# A nanobody against a helix and its neighbouring loops

A methionine projects from a helix of the target, a polymerase nucleotidyl transferase domain-containing protein from Lachnospiraceae. Its flexible, sulfur-containing side chain offers a nonpolar surface, and the starting nanobody gathers both framework and CDR3 residues around it. All structures and changes in binding described here come from computational prediction, with nothing measured at the bench.

Target sequence: MNEIVLNDEIIEKVKKETTEMVKAVMGKDLVKVVLYGSCARGNYTQDSDIDIALITDCDRLEVKKYNSRIAEISMKLAMKYFSIVNFVCLPYAEFNQKKSWYSYFRNIDSEGEVLYG

Starting nanobody: ELQLVESGGGLVQAGGSLTVSCAASGRTISNYHLAWSRQAPGKERELVAGILTDGVTFYADTVKGRFTISRDNAKNTLYLQMNSLKPEDTAMYYCAALTRRRIRESDELIYWGQGTQVTVSG

In silico complex, binder last:
């Protein structure tokens, strides 16, 4: 059994390291990094995922060029912190257009913690 | 309990090729993110290549274009094809399986093999 379990200290380290790594990978295409889900709400459990939205200045087709680099980041974090980090990439224009009526985007917008941007 | 056993390591000349394998038992590998890591003497373990459950692959910059990760779910086996080997590729190679979510209290997040030695001379 691993001795590391999800807690506030792990979440803070993941927030910082994720932000550094995704900025390095995506550069100017990255508009915001948002923590959402149970870690942002503060009601996570030791088995919770860490949910990260990457708001981008490129469309859904173009953002796929980052898929392999994002997968690498996720796996590095999992091996270092024994935590599952889920990424979703959202085009900025689509996110802003839909957040008023699409509940998934609204939850990210209303409960999310902006880590960058 | 998922168990991982690497094989196929050995001594190879620089410029040569080698395939290492990771046979899984106890559970099927189809629901795990899979990876190869390596550790050279006096260095920290580094992630070499990975393959996610949806098929997305990645490679460390130092091996991109030379190494290929693949899996065979029917044989419950992960592979790493290593071409154009260099002396700096000399390391103990470990396979790893990462669960997407814990299902039972006895599940580990990460399962590791015991490793197979790859030595590149020249």
């Amino acid at each position: 059994m691993n001795e590391i379990v999800l807690n506030d200290e792990i979440i803070e380290k993941v927030k910082k390291e994720t932000t550094e790594m995704v900025k390095a990978v995506m550069g100017k295409d990255l508009v915001k990094v948002v923590l959402y889900g149970s870690c942002a709400r503060g009601n996570y459990t030791q088995d919770s995922d860490i949910d990260i939205a990457l708001i981008t200045d490129c469309d859904r087709l173009e953002v796929k060029k980052y898929n392999s680099r994002i997968a690498e980041i996720s796996m590095k974090l999992a091996m270092k912190y024994f935590s599952i980090v889920n990424f979703v990439c959202l085009p900025y224009a689509e996110f802003n257009q839909k957040k008023s009526w699409y509940s998934y985007f609204r939850n990210i917008d209303s409960e999310g913690e902006v880590l960058y941007g | 309990e998922l168990q991982l056993v690497e094989s196929g390591g050995g001594l190879v000349q620089a410029g040569g090729s080698l395939t290492v394998s990771c046979a899984a038992s106890g559970r099927t590998i189809s629901n795990y993110h899979l990876a190869w890591s390596r550790q050279a003497p006096g260095k920290e373990r580094e992630l070499v290549a990975g393959i996610l459950t949806d098929g997305v692959t990645f490679y460390a910059d130092t091996v991109k274009g030379r190494f290929t990760i693949s899996r065979d779910n029917a044989k419950n086996t992960l592979y790493l094809q290593m071409n154009s080997l260099k002396p700096e590729d000399t390391a103990m190679y470990y396979c790893a399986a990462l669960t997407r979510r814990r299902i039972r209290e006895s599940d580990e997040l990460i399962y590791w093999g015991q490793g197979t030695q790859v030595t590149v001379s020249g």

Numbering runs sequentially along each chain, without an antibody scheme. The methionine is target M79, met by binder L47, L98, I110 and W112. CDR2 lies farther along the same helix, while CDR3 extends onto target loop residues D47, F82 and I84. Each candidate is made from the template, the best design so far.

## CDR3 beside the helix

The first candidate, E108->N in CDR3, ranks worse than the starting design. Neither the glutamate nor the shorter, neutral asparagine holds a steady contact, but the nanobody shifts on the target. Binder T57 and F58 let go of target S68, and binder L47 leaves target M75. New packing by binder H33, L52 and A96 apparently fails to compensate, and the mutation is dropped.

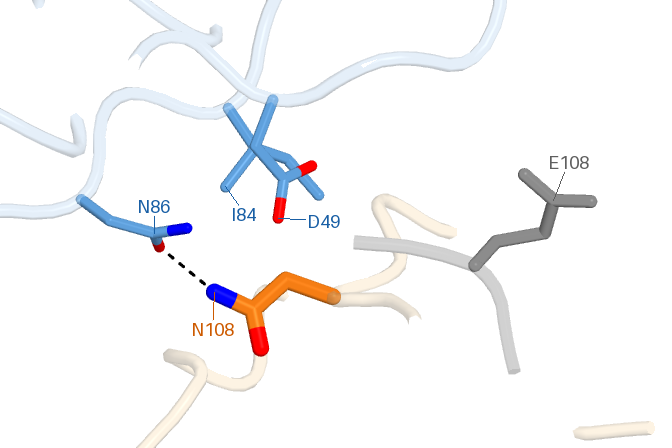
E108->N near target D49, I84 and N86, with the old binder overlaid on the new pose, the old side chain gray, the new one orange and target residues blue. These views use one predicted model apiece and draw its polar contacts as dashes; the discussion ignores those that don't recur across predictions.

L98->I, also in CDR3, leaves predicted affinity about the same. Leucine lies against target M75 and M79, whereas its beta-branched isomer meets A78 and M79. Binder H33 picks up M75, and binder R102 loses its salt bridge to target D47. This nonpolar patch seems to accept either aliphatic shape, and the template keeps leucine.

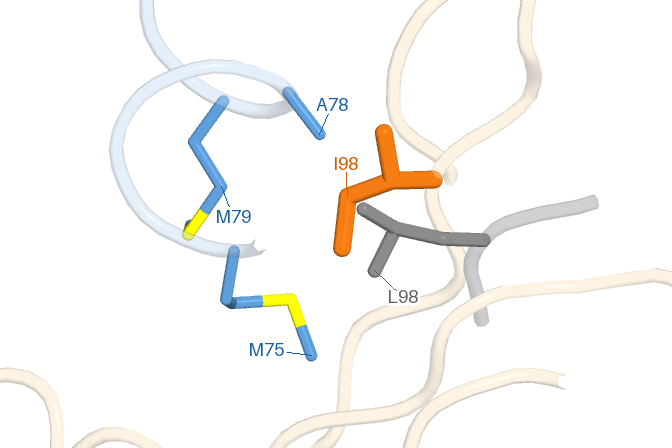
L98->I beside target M75, A78 and M79.

## CDR2 along the helix

With L52->M in CDR2, the nanobody is predicted to bind more tightly. Leucine touches only target A71, while methionine spans A71 and M75, and binder A35 also comes against M75. The longer, unbranched chain probably helps by covering more of the helix's nonpolar face. This candidate becomes the template.

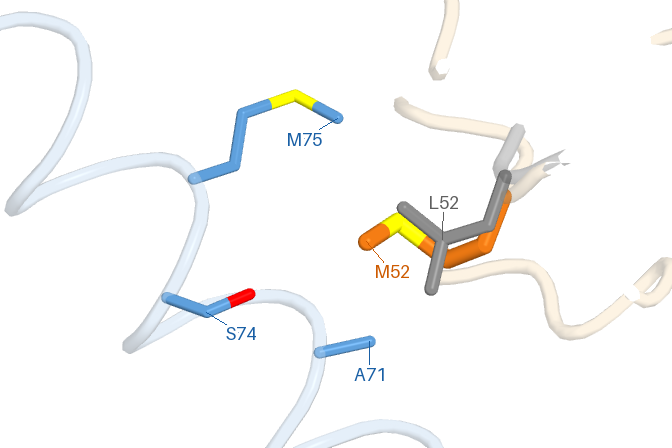
L52->M beside target A71, S74 and M75.

F58->M, in the same loop, scores far below the new template. The phenylalanine ring rests across target S68, A71, E72 and M75, on successive helical turns. With methionine there, the prediction cannot place the nanobody reliably. Nonpolar character alone appears insufficient, perhaps because a flexible chain cannot supply the ring's broad, rigid face. F58 stays.

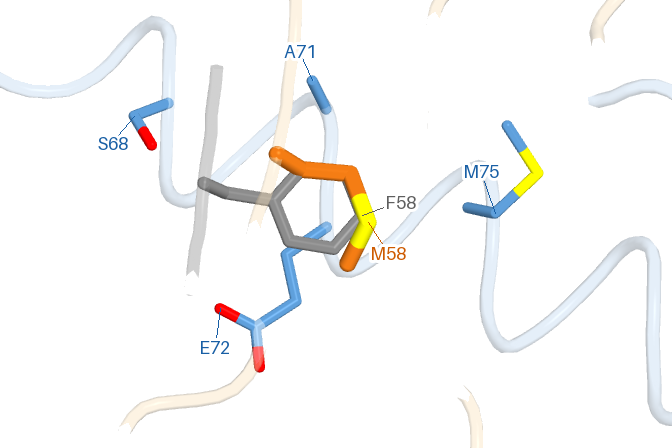
F58->M with target S68, A71, E72 and M75.

## CDR3 and the target's loops

Shortening an acidic CDR3 side chain, E108->D, makes no real difference to the ranking. In the current template, glutamate touches target N2 and hydrogen-bonds to it; aspartate lies against target M1 instead. These contacts at the end of the target chain seem to carry little weight, and the template is unchanged.

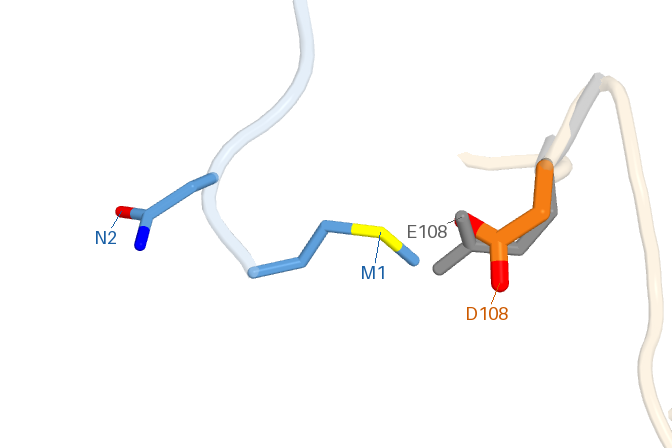
E108->D near target M1 and N2.

Next door, L109->F comes out ahead in the prediction. Leucine already covers target F82, S83 and I84, and phenylalanine keeps these while extending to A78 on the helix. Binder L98 gains A78 too, although binder R102 stops touching target D47. An aromatic ring plausibly suits this largely nonpolar junction of helix and loop. F109 joins M52 in the template.

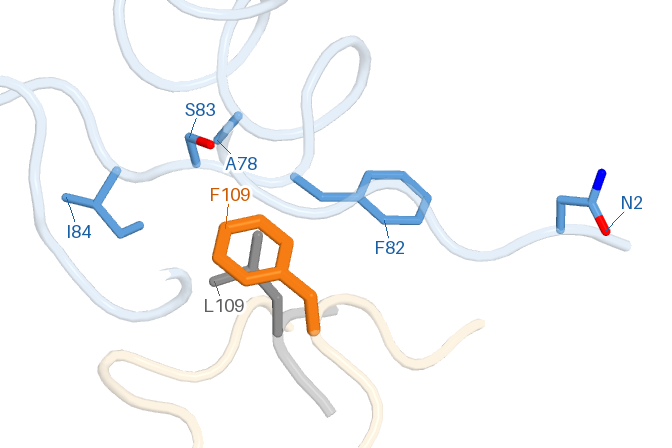
L109->F among target A78, F82, S83 and I84.

## Backbone and side chains of CDR2

T57->Q ranks level with the template and is not kept. Both threonine and glutamine make a backbone hydrogen bond with target S68. A bond through the main chain can survive a change of side chain, which probably explains the tolerance.

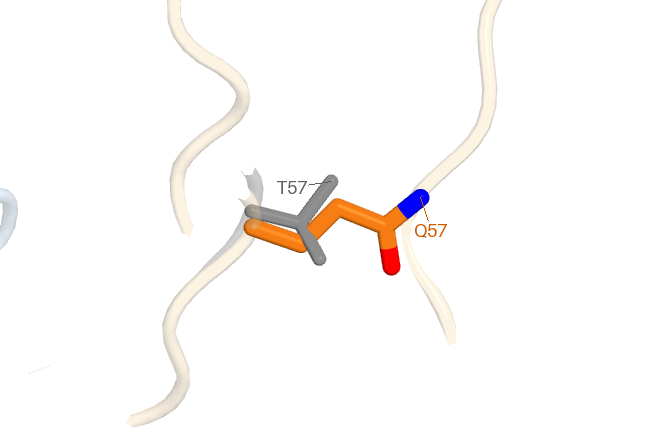
T57->Q, with no target residue near enough to be drawn.

Predicted affinity is far lower after M52->E. Glutamate still touches target A71 but gives up methionine's contact with M75. It also brings a carboxylate to a nonpolar surface, where the cost of shedding water is likely to go unrepaid. The template retains methionine.

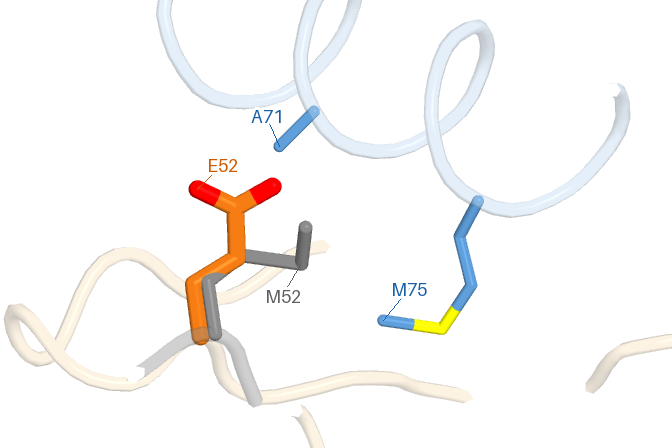
M52->E beside target A71 and M75.

F58->M, now made in the template that carries F109, again ranks far worse. The ring's packing along target S68, A71, E72 and M75 gives way to an uncertain binding arrangement. The gain in CDR3 evidently cannot make up for this loss in CDR2, and the mutation is set aside.

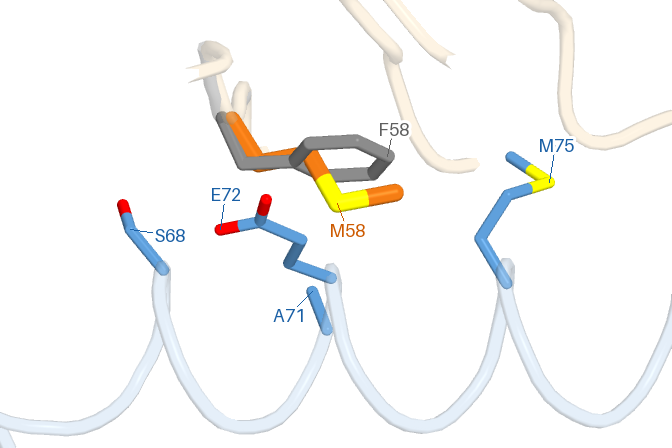
F58->M overlaid on the earlier design's pose, with target S68, A71, E72 and M75.

## Where helix meets loop

A candidate pairing R100->F with F109->I, both in CDR3, is predicted to bind much more weakly. Position 100 only grazes target I84 with either side chain. Isoleucine at 109 keeps target F82 and I84 but loses A78 and S83, while binder R102 regains target D47. The reduced coverage is a plausible cause, but the exchange of a charged arginine for a nonpolar ring may also matter. Neither mutation is kept.

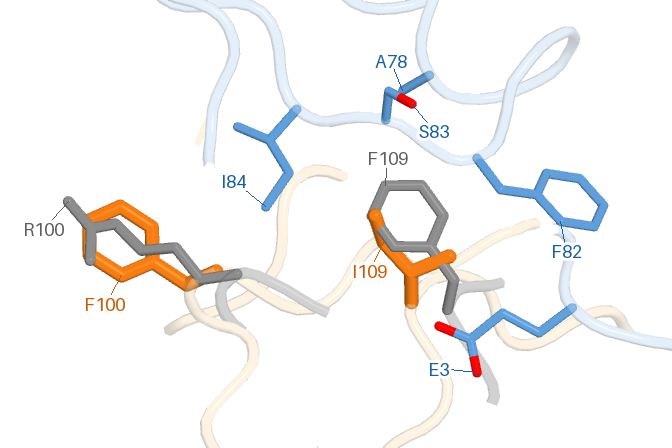
F109->I and R100->F with target E3, A78, F82, S83 and I84.

L98->F comes out far behind the template. Phenylalanine meets the same target residues as leucine, M75, A78 and M79, so the contacts do not explain the result. Since isoleucine is tolerated here, one reading is that the space fits a medium aliphatic group and is too tight for a ring. L98 remains.

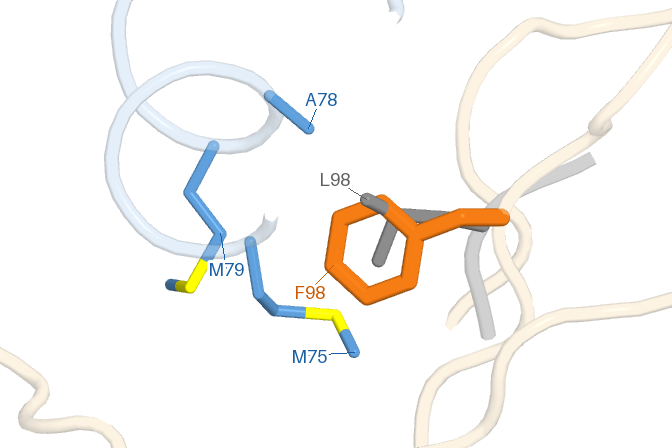
L98->F against target M75, A78 and M79.

Removing a CDR3 charge with R102->V leaves the ranking essentially unchanged. In this template, arginine forms a salt bridge with target E3, whereas valine merely brushes D47. Nearby binder arginines take up contacts: R101 pairs with target E3, and R100 pairs with D49 and hydrogen-bonds to the D47 backbone. Binder L98 loses target A78. The arginines seem able to stand in for one another along this acidic edge, and the template keeps R102.

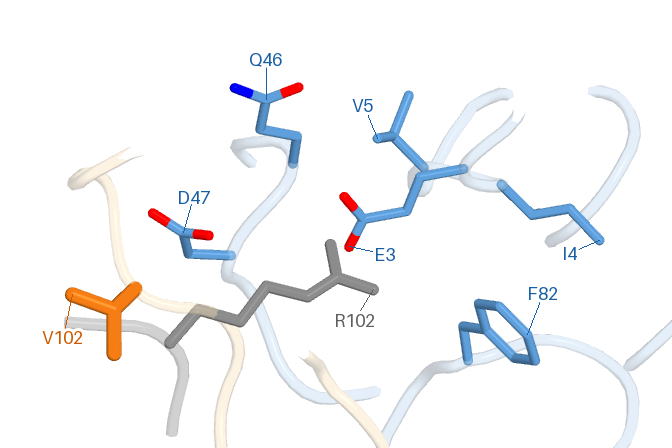
R102->V near target E3, I4, D47 and F82.

Together, H33->P in CDR1 and F109->Y in CDR3 score about even with the template. Histidine has only glancing contact with target M75 and I84, and proline with M75 alone. Tyrosine stays against target F82 and exchanges the other packing at 109 for a hydrogen bond to the S83 backbone, while binder L98 loses target A78. The retained ring and new bond may offset those losses, though the mutations cannot be judged separately. Neither is carried forward.

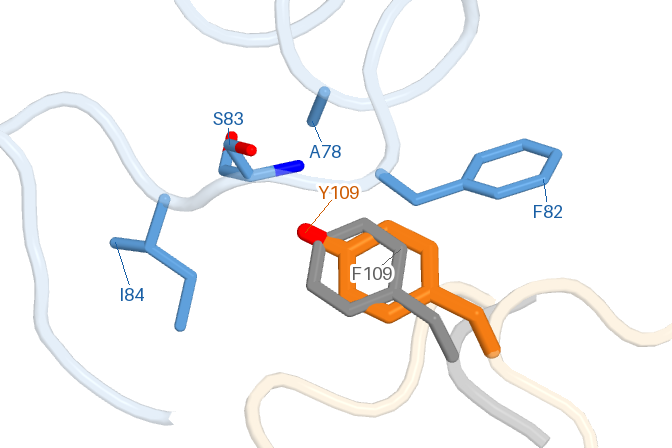
F109->Y among target A78, F82, S83 and I84.

## The helix around A71 and E72

Y59->N in CDR2 has little effect on predicted affinity and is not adopted. Both the large tyrosine and the small amide only skim target E72. Although it directly follows binder F58, this position appears to contribute little to the interface.

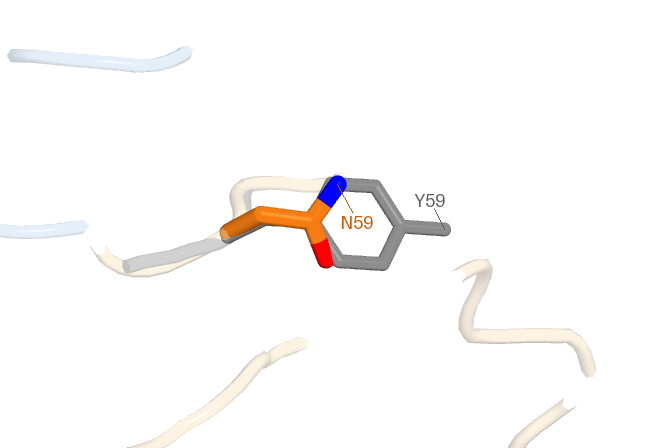
Y59->N, with no target residue close enough to show.

The combination of H33->F in CDR1 and F58->H in CDR2 scores far below the template and is discarded. In the template, H33 lightly touches target M75 and I84 while F58 covers the helix; the candidate has no dependable placement. Histidine's smaller, more polar ring may be a poor substitute at 58, but added bulk at 33 could share the responsibility.

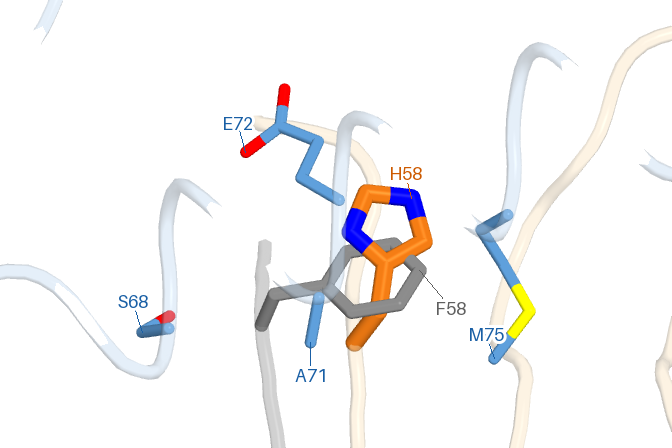
F58->H with target S68, A71, E72 and M75.

With F58->R alone, predicted binding is much weaker. Arginine might in principle pair with target E72, yet no convincing complex emerges. As with methionine, a flexible chain seems unable to replace the flat phenyl ring, and a charge is probably unwelcome over target A71 and M75. Phenylalanine stays.

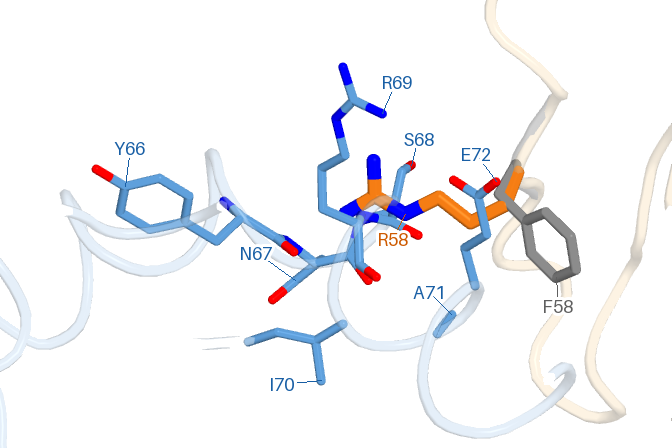
F58->R overlaid on the earlier design's pose, beside target residues Y66 through E72.

M52->Y ranks on a par with the template. Tyrosine preserves the packing against target A71 and M75 and adds hydrogen bonds to their backbone, while binder L98 loses M75 and A78. These changes may cancel. Methionine and tyrosine both reach M75, whereas leucine and glutamate do not, suggesting that this reach matters at position 52. Methionine remains in the template.

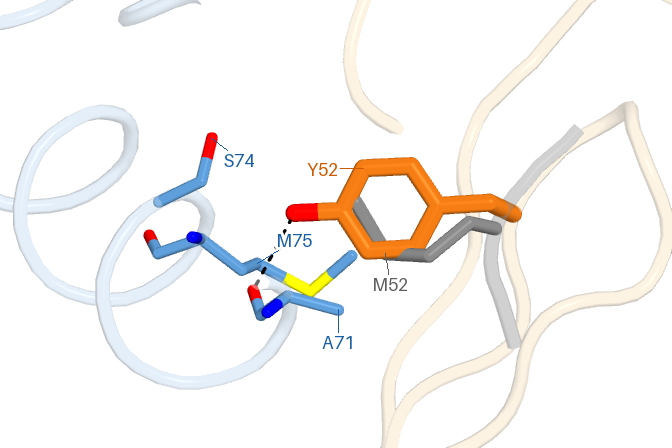
M52->Y beside target A71, S74 and M75.

## CDR3 at the rim

T99->V together with E108->N, both in CDR3, ranks better than the template, and both are kept. Valine, like the similarly shaped threonine, only grazes target I84, and position 108 has no steady partner before or after. Binder R102 gains packing against target D47, but the mutated residues' own contacts offer no explanation. An effect on loop conformation is possible. E108->N alone ranks worse in the starting design, but that is a different background, so the gain cannot be assigned to either mutation.

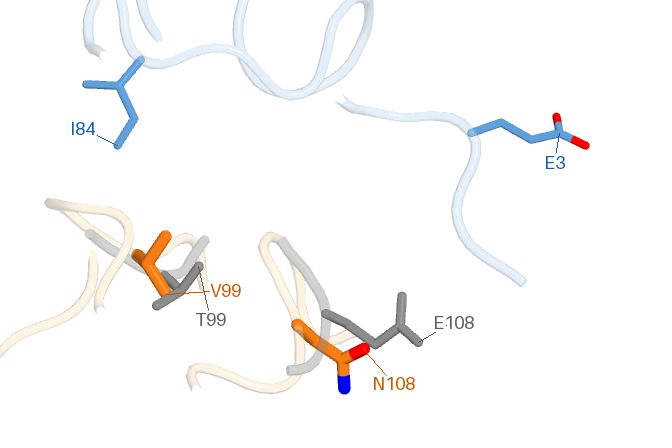
E108->N and T99->V with target E3 and I84.

## The interface as a whole

This last candidate is the best overall. It carries L52->M, T99->V, E108->N and L109->F, ranks far better than the starting design, and has a confidently predicted interface.

Final nanobody: ELQLVESGGGLVQAGGSLTVSCAASGRTISNYHLAWSRQAPGKERELVAGIMTDGVTFYADTVKGRFTISRDNAKNTLYLQMNSLKPEDTAMYYCAALVRRRIRESDNFIYWGQGTQVTVSG

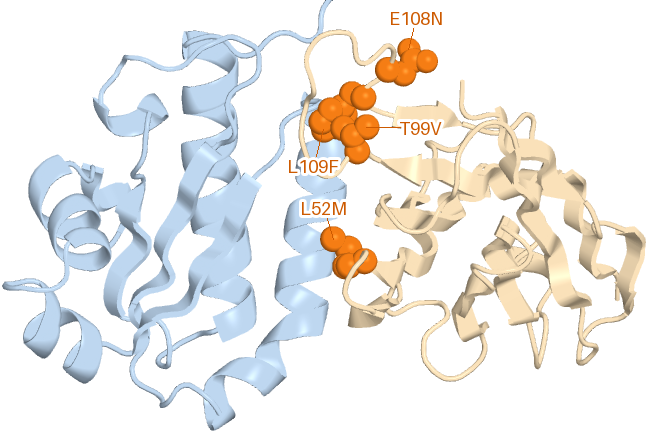
The final complex, with the target pale blue, the binder pale orange and side chains that differ from the start as orange spheres.

The predictions favor a binder that covers target A71, M75, A78 and M79 with nonpolar side chains and continues onto F82 and I84. In CDR2, that means phenylalanine at 58 and an uncharged residue at 52 long enough to reach M75, such as methionine or tyrosine. In CDR3, it means a medium aliphatic residue at 98 and an aromatic ring at 109, with binder L47, I110 and W112 completing the enclosure of target M79.

The margins allow more freedom. Binder positions 57 and 59 tolerate the polar replacements tried, and CDR3 arginines find alternative partners among target E3, D47 and D49. V99 and N108 are favored as a pair. The changes to avoid, by these predictions, are replacing F58, placing a negative charge at 52, enlarging 98 to phenylalanine, and combining isoleucine at 109 with phenylalanine at 100.